Interviewer: Which surface of the target does this nanobody cover?

Designer: A mostly helical face of the phosphocarrier protein HPr, with a hydrophobic patch bordered by polar and charged residues. Every structure and outcome here is a computed view of that interface, not a laboratory measurement.

Interviewer: The target sequence is: MSTRTTTIAAASGLHARPAAMFVQAASKSGLAVTIGRPGETPVDARSILSVMGLGAKFGETVELSAEGDNADEVLDTLVANLQTDPEA

The starting binder is: EVQLVESGGGLVQPGGSLRLSCAASGFSLKGEWDSWVRQAPGKGLEWVATIKPATFGHDYVDSVKGRFTISRDNAKKSLYLQMNSLRAEDTAVYYCAKMAAHPDMLPYRGQGTLVTVSS

Modelled complex:
Amino acid sequence: MSTRTTTIAAASGLHARPAAMFVQAASKSGLAVTIGRPGETPVDARSILSVMGLGAKFGETVELSAEGDNADEVLDTLVANLQTDPEA
Amino acid sequence: EVQLVESGGGLVQPGGSLRLSCAASGFSLKGEWDSWVRQAPGKGLEWVATIKPATFGHDYVDSVKGRFTISRDNAKKSLYLQMNSLRAEDTAVYYCAKMAAHPDMLPYRGQGTLVTVSS
Repeated sequence: MSTRTTTIAAASGLHARPAAMFVQAASKSGLAVTIGRPGETPVDARSILSVMGLGAKFGETVELSAEGDNADEVLDTLVANLQTDPEA
Repeated sequence: EVQLVESGGGLVQPGGSLRLSCAASGFSLKGEWDSWVRQAPGKGLEWVATIKPATFGHDYVDSVKGRFTISRDNAKKSLYLQMNSLRAEDTAVYYCAKMAAHPDMLPYRGQGTLVTVSS
């Protein structure tokens, strides 16, 4: 299991377009990716309702986890996604 | 208890229009994000549109920009989606979703309303 920690760069938080782009990237990865606040029960990163329901705000720290042969590469891609504000 | 009920779906020809409604009960709309999501046959849920309570700003998935308009009536606790210039790829069950900004709240959604765009 690989993990990454990052902050939410989208000014409106992980809602609407930022959430949709993240979920699409996680779904295309082919891995069971999870996202959550550190120390809390994570949610399925491939579910738009779960990710929007997480309600991660601008500047908030989140933790990503995945398993698989290319998990580190997938997580690096998803971290880069979260570090970009698609609404800017 | 929170309840959301979607309505306004139906069968329409390509190029046609429909207006979806979502009635909310059992909670306040204060400080919350309202969204429409949809599920096409055999596919997962896709985000369609969001209205932001504090700014009255709107955003849409690129495939519906210019054709769909999200709006809200806070007095009636209702959310709307005006869909114009409908295409076959818009065929889906549409759900309204209430996205609380509070970290531990799960999203609320209704049972959905079916929109079929077909010749």

How do they meet?

Designer: Numbering is sequential along each chain, not by an antibody scheme. The binder's framework residues V37, L45 and R109 meet target L49, while its W47 covers target A16, R17, A20 and I48. The CDR loops lie alongside. Each step alters the template, meaning the best binder so far.

Interviewer: CDR3's P107 rests on target L49 and G53. After P107W, is predicted binding more or less avid?

Designer: Apparently neither, so the template stays. Tryptophan lies against target M52 and G53 and hydrogen-bonds to the M52 backbone, but binder positions 37 and 107 lose target L49. Gains and losses may cancel.

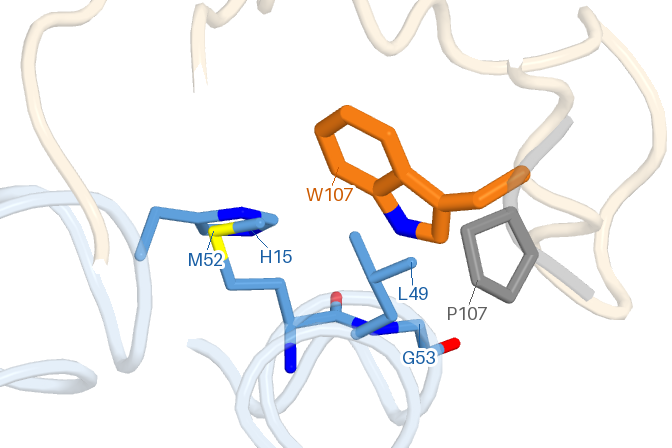
P107W near target H15, L49, M52 and G53, with the old side chain gray, the new one orange and target residues blue. These views use one predicted model apiece and draw its polar contacts as dashes; the text follows the consensus of the predictions, so the two can differ.

Interviewer: CDR1's W33 contacts target S12 and H15. In CDR2, K52 grazes that serine and A54 has no steady partner. Do W33F, K52F and A54G make a better binder?

Designer: No, a far worse one in the prediction, with no reliable placement on HPr. A smaller ring at 33 or the lost charge at 52 could be responsible, but the substitutions aren't separated.

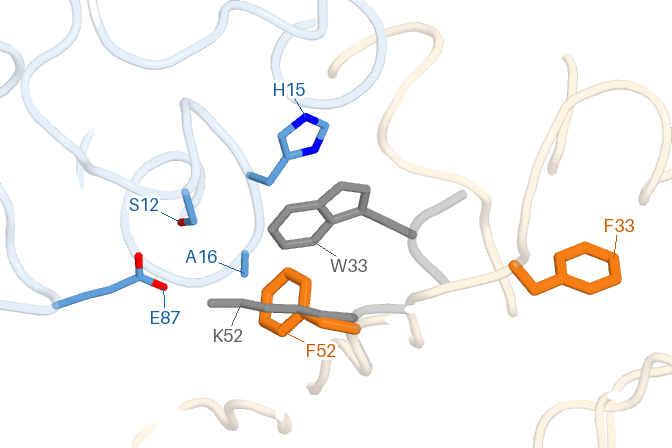
W33F and K52F, overlaid on the template's pose, near target S12, H15, A16 and E87.

Interviewer: K52E alone reverses the charge beside target S12. Which way does predicted binding move?

Designer: Downward, and the binding arrangement becomes uncertain. Target E87 is nearby and may repel a glutamate.

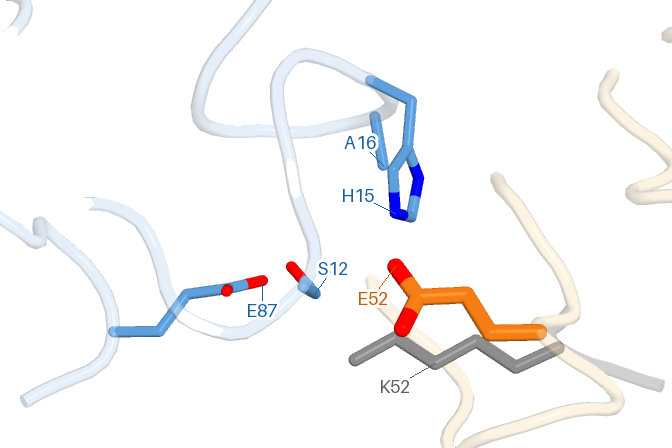
K52E near target S12, H15, A16 and E87.

Interviewer: W33F changes the ring against target S12 and H15, while T50A shortens a CDR2 residue touching target A16. What does the pair do to binding?

Designer: It greatly weakens predicted binding, leaving no convincing complex. Both side chains shrink, which may loosen the fit, though neither can be blamed individually.

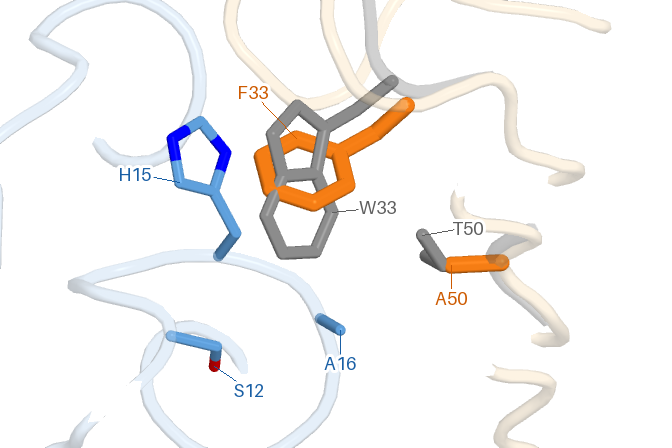
W33F and T50A, overlaid on the template's pose, near target S12, H15 and A16.

Interviewer: CDR2's F56 has no consistent target contact. Does F56G help or hurt?

Designer: Neither, as modelled, so the template keeps F56. Glycine finds no partner either, suggesting the ring adds little to this interface.

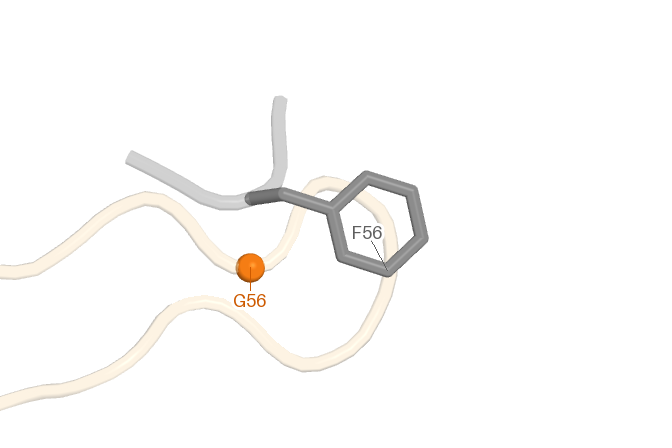
F56G, with no target residue close enough to draw.

Interviewer: CDR2's D59 forms a salt bridge with target R17 but sits near the acidic target E87. What's the predicted effect of D59H?

Designer: Negative. Histidine settles against target A16 and the salt bridge disappears. That packing probably cannot repay the lost charge pair.

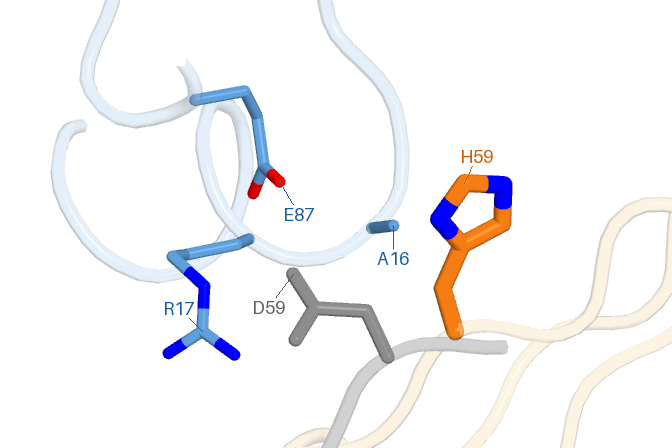
D59H near target A16, R17 and E87.

Interviewer: Back to the lysine brushing target S12. After K52H, does the binder hold on more or less avidly?

Designer: Far less avidly, the prediction suggests, and it has no dependable position. Histidine is shorter and mostly neutral, so lysine's reach and charge may matter more than its slight contact implies.

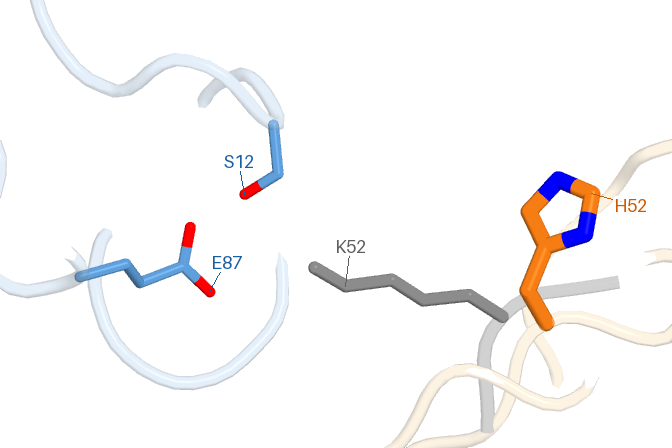
K52H, overlaid on the template's pose, near target S12 and E87.

Interviewer: In CDR3, P103 skims target R37, G53 and L54, and M105 just reaches target G53. Do P103R and M105P make a better binder?

Designer: Yes, they are predicted to, and both enter the template. R103 forms a salt bridge with target E40 and leans on target R37 despite their like charges. P105 has no steady contact. The bridge may help, or moving the proline may reshape the loop favorably.

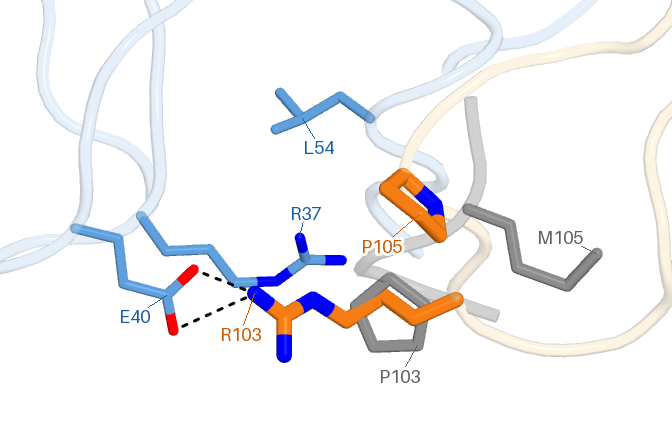
P103R and M105P near target R37, E40 and L54.

Interviewer: Binder T50 touches target A16, CDR3's D104 grazes target G53, and binder P107 covers target L49 and G53. In which direction do T50M, D104Q and P107W take binding?

Designer: Sharply downward in the prediction, with no trustworthy pose. P107W is neutral on the earlier template, so suspicion leans toward the others, perhaps methionine crowding target A16.

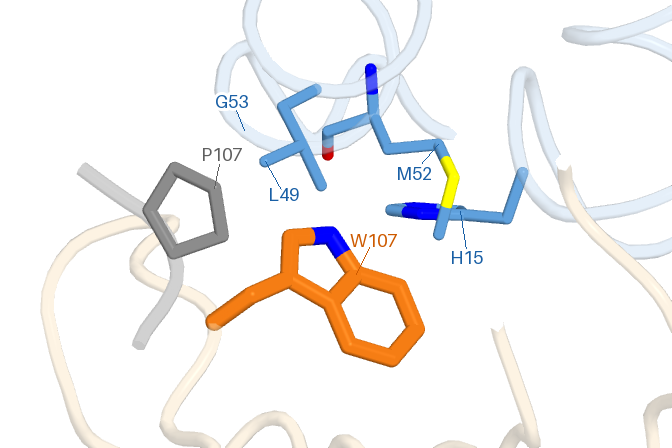
P107W near target H15, L49, M52 and G53.

Interviewer: Binder D59 pairs with target R17, and CDR3's M99 lies against target M52. What do D59L and M99L do to binding?

Designer: They severely weaken computed binding, and no clear arrangement emerges. Losing the salt bridge is a plausible cause, although leucine at 99 may also fit poorly.

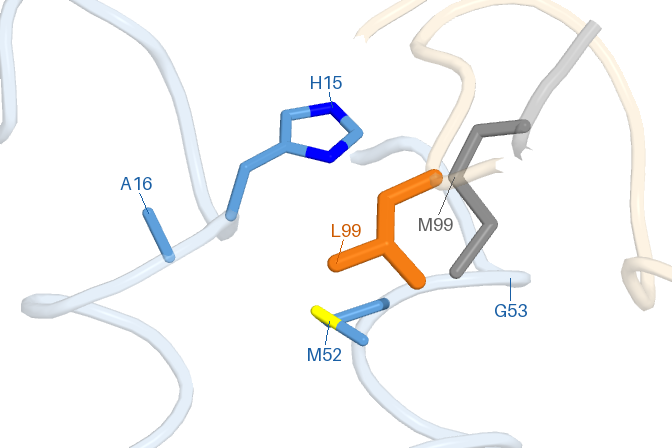
M99L, overlaid on the template's pose, near target H15, A16, M52 and G53.

Interviewer: In this template, K52 forms a salt bridge with target E87, and P107 still meets target L49 and G53. Do K52S and P107E help or hurt?

Designer: They hurt predicted binding badly, leaving the placement unresolved. Serine cannot keep the bridge, and glutamate would bring charge to a nonpolar patch. Either could be costly.

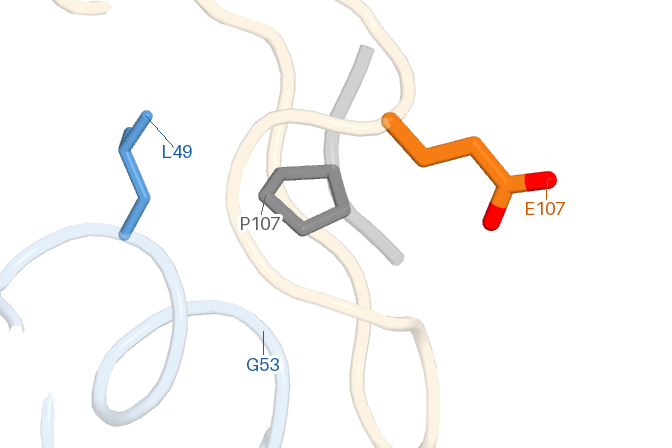
P107E, overlaid on the template's pose, near target L49 and G53.

Interviewer: CDR1's S35 lightly touches target M52, while binder K52 and D59 pair with target E87 and R17. What's the expected effect of S35G, K52R and D59E?

Designer: Negative. R52 hydrogen-bonds to the backbone of target S12, and E59 meets target A16, still near E87, but both salt bridges vanish. Binder E32 gains a bridge to target K57. Target M52 trades binder M99 for W33 and W47, and W33 leaves target S12. Keeping the charges seems insufficient when the geometry changes.

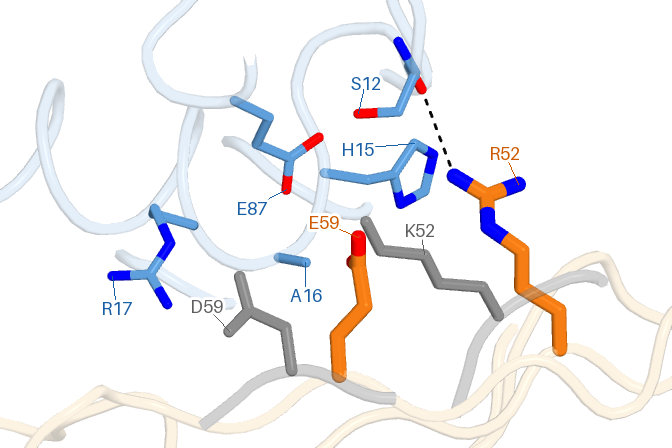
D59E and K52R near target S12, H15, A16, R17 and E87.

Interviewer: CDR1's E32 and CDR2's A54 lack steady contacts in the template, and its M99 rests on target M52. After E32S, A54D and M99V, is binding more or less avid?

Designer: More avid, it seems from the prediction, and all three join the template. V99 contacts target M52 and G53, and binder K52 gains a hydrogen bond to target S12. S32 and D54 find no partners. Compact valine may fit the helix better, but the credit belongs to the combination.

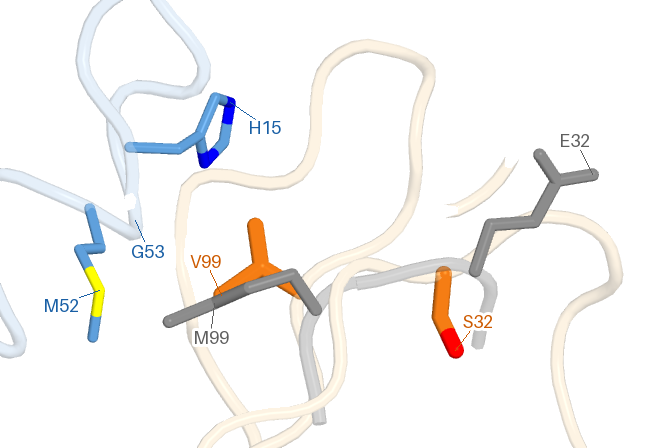
M99V and E32S, with target H15, M52 and G53.

Interviewer: D59N removes the charge that pairs with target R17 and sits near target E87. Does that make a better binder?

Designer: No, a far worse one, as computed. Asparagine hydrogen-bonds to target E87, but the bridge goes, as does binder K52's hydrogen bond to target S12. Since the size hardly changes, the negative charge probably matters.

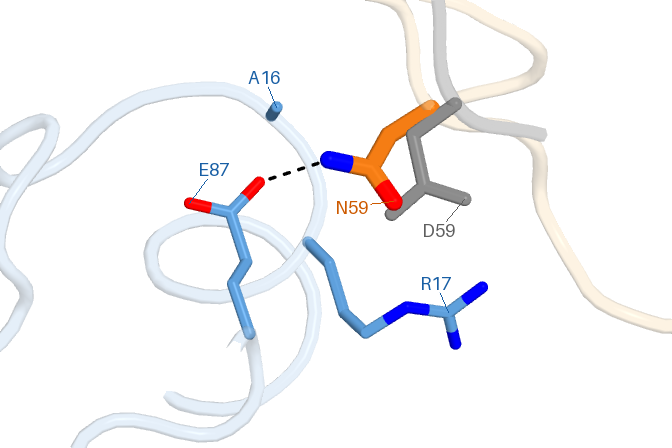
D59N near target A16, R17 and E87.

Interviewer: Binder K52 engages target S12 and E87, whereas CDR2's H58 and CDR3's D104 have no regular contacts. Where does predicted binding go with K52E, H58T and D104P?

Designer: Downward. E52 only brushes target S12, and T58 and P104 stay unengaged, although binder D59 gains packing against target R17. Losing lysine's interactions is a likely cause, consistent with K52E alone.

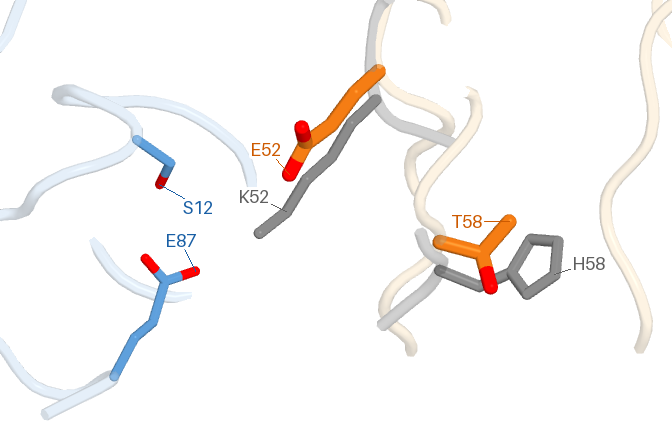
K52E and H58T, with target S12 and E87.

Interviewer: Binder W33 lies on target S12 and H15, its neighbor D34 has no stable contact, and binder K52 holds target S12 and E87. What do W33L, D34M and K52F do?

Designer: They weaken modelled binding drastically, with no credible docking. Removing both the indole ring and the lysine may undo this edge of the interface, though the individual costs are unknown.

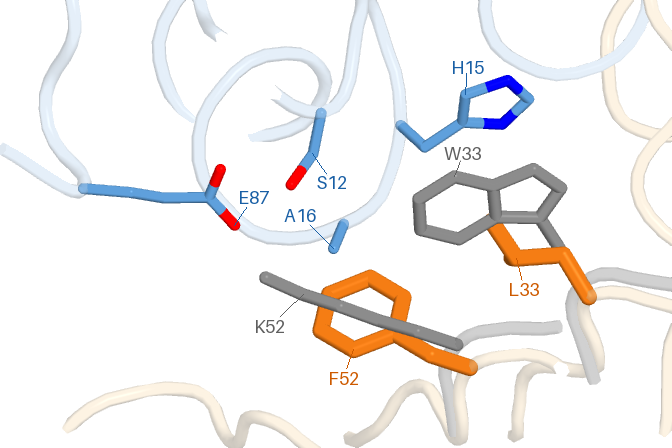
W33L and K52F, overlaid on the template's pose, near target S12, H15, A16 and E87.

Interviewer: Binder S35 just reaches target M52, and binder P105 now skims target G53. Do S35T and P105F help or hurt?

Designer: They hurt, by the prediction. T35 keeps the faint contact and F105 finds no steady one. Binder K52 loses its hydrogen bond to target S12, and binder V99 leaves target G53, suggesting a shift in how the nanobody sits.

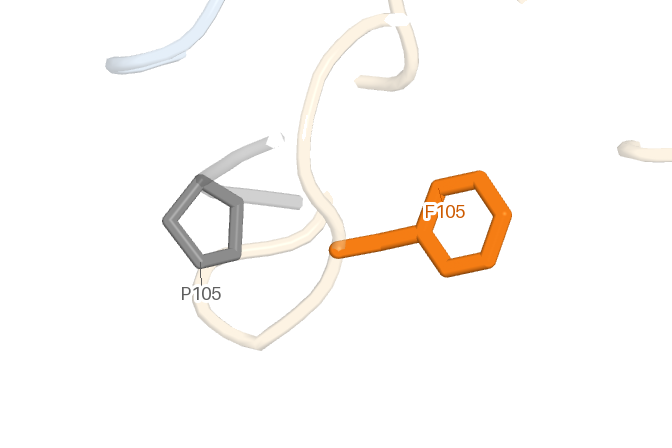
P105F, with the template overlaid on the new pose and no target residue close enough to draw.

Interviewer: CDR3's R103 lies against target R37, though this template lacks its bridge to target E40. What's the predicted effect of R103Y?

Designer: Negative, and strongly so, with no well-defined complex. The contacts don't explain it, since removing a positive charge beside another might have been expected to help.

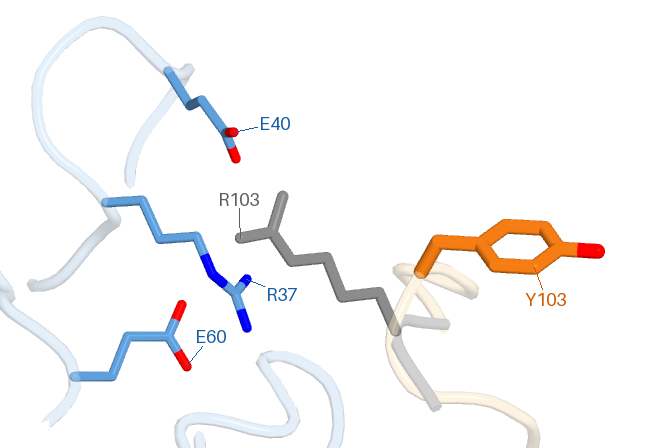
R103Y, overlaid on the template's pose, near target R37, E40 and E60.

Interviewer: CDR1's G31 has no lasting target contact. After G31D, does the binder bind more or less avidly?

Designer: More avidly, according to the prediction, so this becomes the template. D31 has no steady contact either, leaving the gain unexplained.

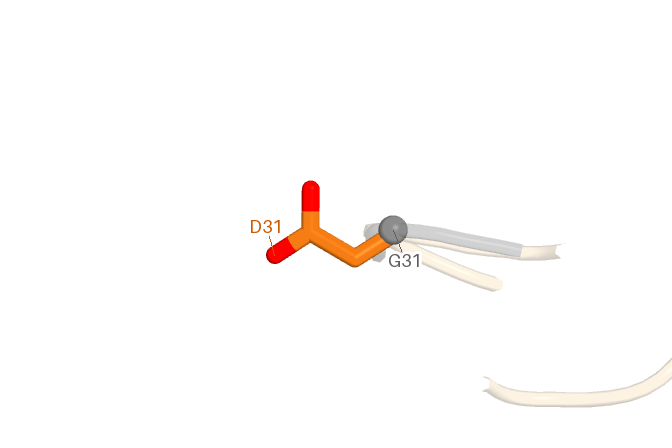
G31D, with no target residue close enough to draw.

Interviewer: Which design comes out best overall?

Designer: The one from that step, carrying G31D, E32S, A54D, M99V, P103R and M105P. It is predicted to bind far better than the start, with a confidently modelled interface. Its sequence is: EVQLVESGGGLVQPGGSLRLSCAASGFSLKDSWDSWVRQAPGKGLEWVATIKPDTFGHDYVDSVKGRFTISRDNAKKSLYLQMNSLRAEDTAVYYCAKVAAHRDPLPYRGQGTLVTVSS

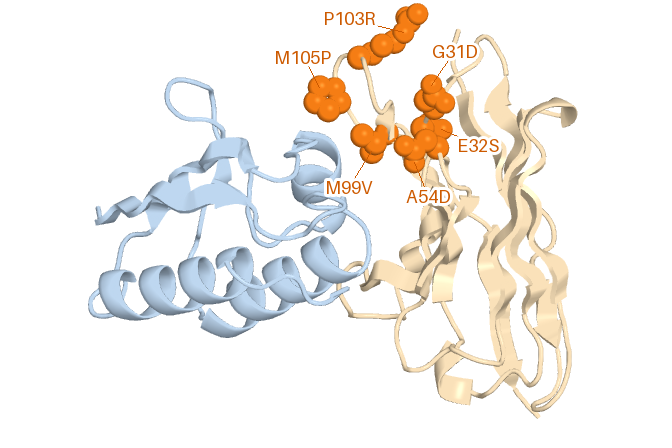
The final complex, with the target pale blue, the binder pale orange and side chains that differ from the start as orange spheres.

Interviewer: So what does this target want from a binder?

Designer: The predictions favor a hydrophobic core bordered by precisely placed charges. Binder V37, L45, W47 and R109 cover the patch around target I48 and L49, and binder D62 and the Y60 backbone engage target R17, although no step tests those positions. The clearest preferences are aspartate at binder 59, facing target R17, and lysine at binder 52, facing target S12 and E87. Every variant replacing either fares worse. At binder 103, arginine is strongly favored over tyrosine.

Combined substitutions give weaker support for a large aromatic W33 against target S12 and H15, a modest T50 against target A16, and a compact, nonpolar V99 against target M52 and G53. Aspartate is favored over glycine at binder 31 without an evident contact. The predictions argue against neutralizing or reversing the key charges and, more tentatively, against lengthening those side chains, adding bulk at binder 50 or placing an acid at binder 107.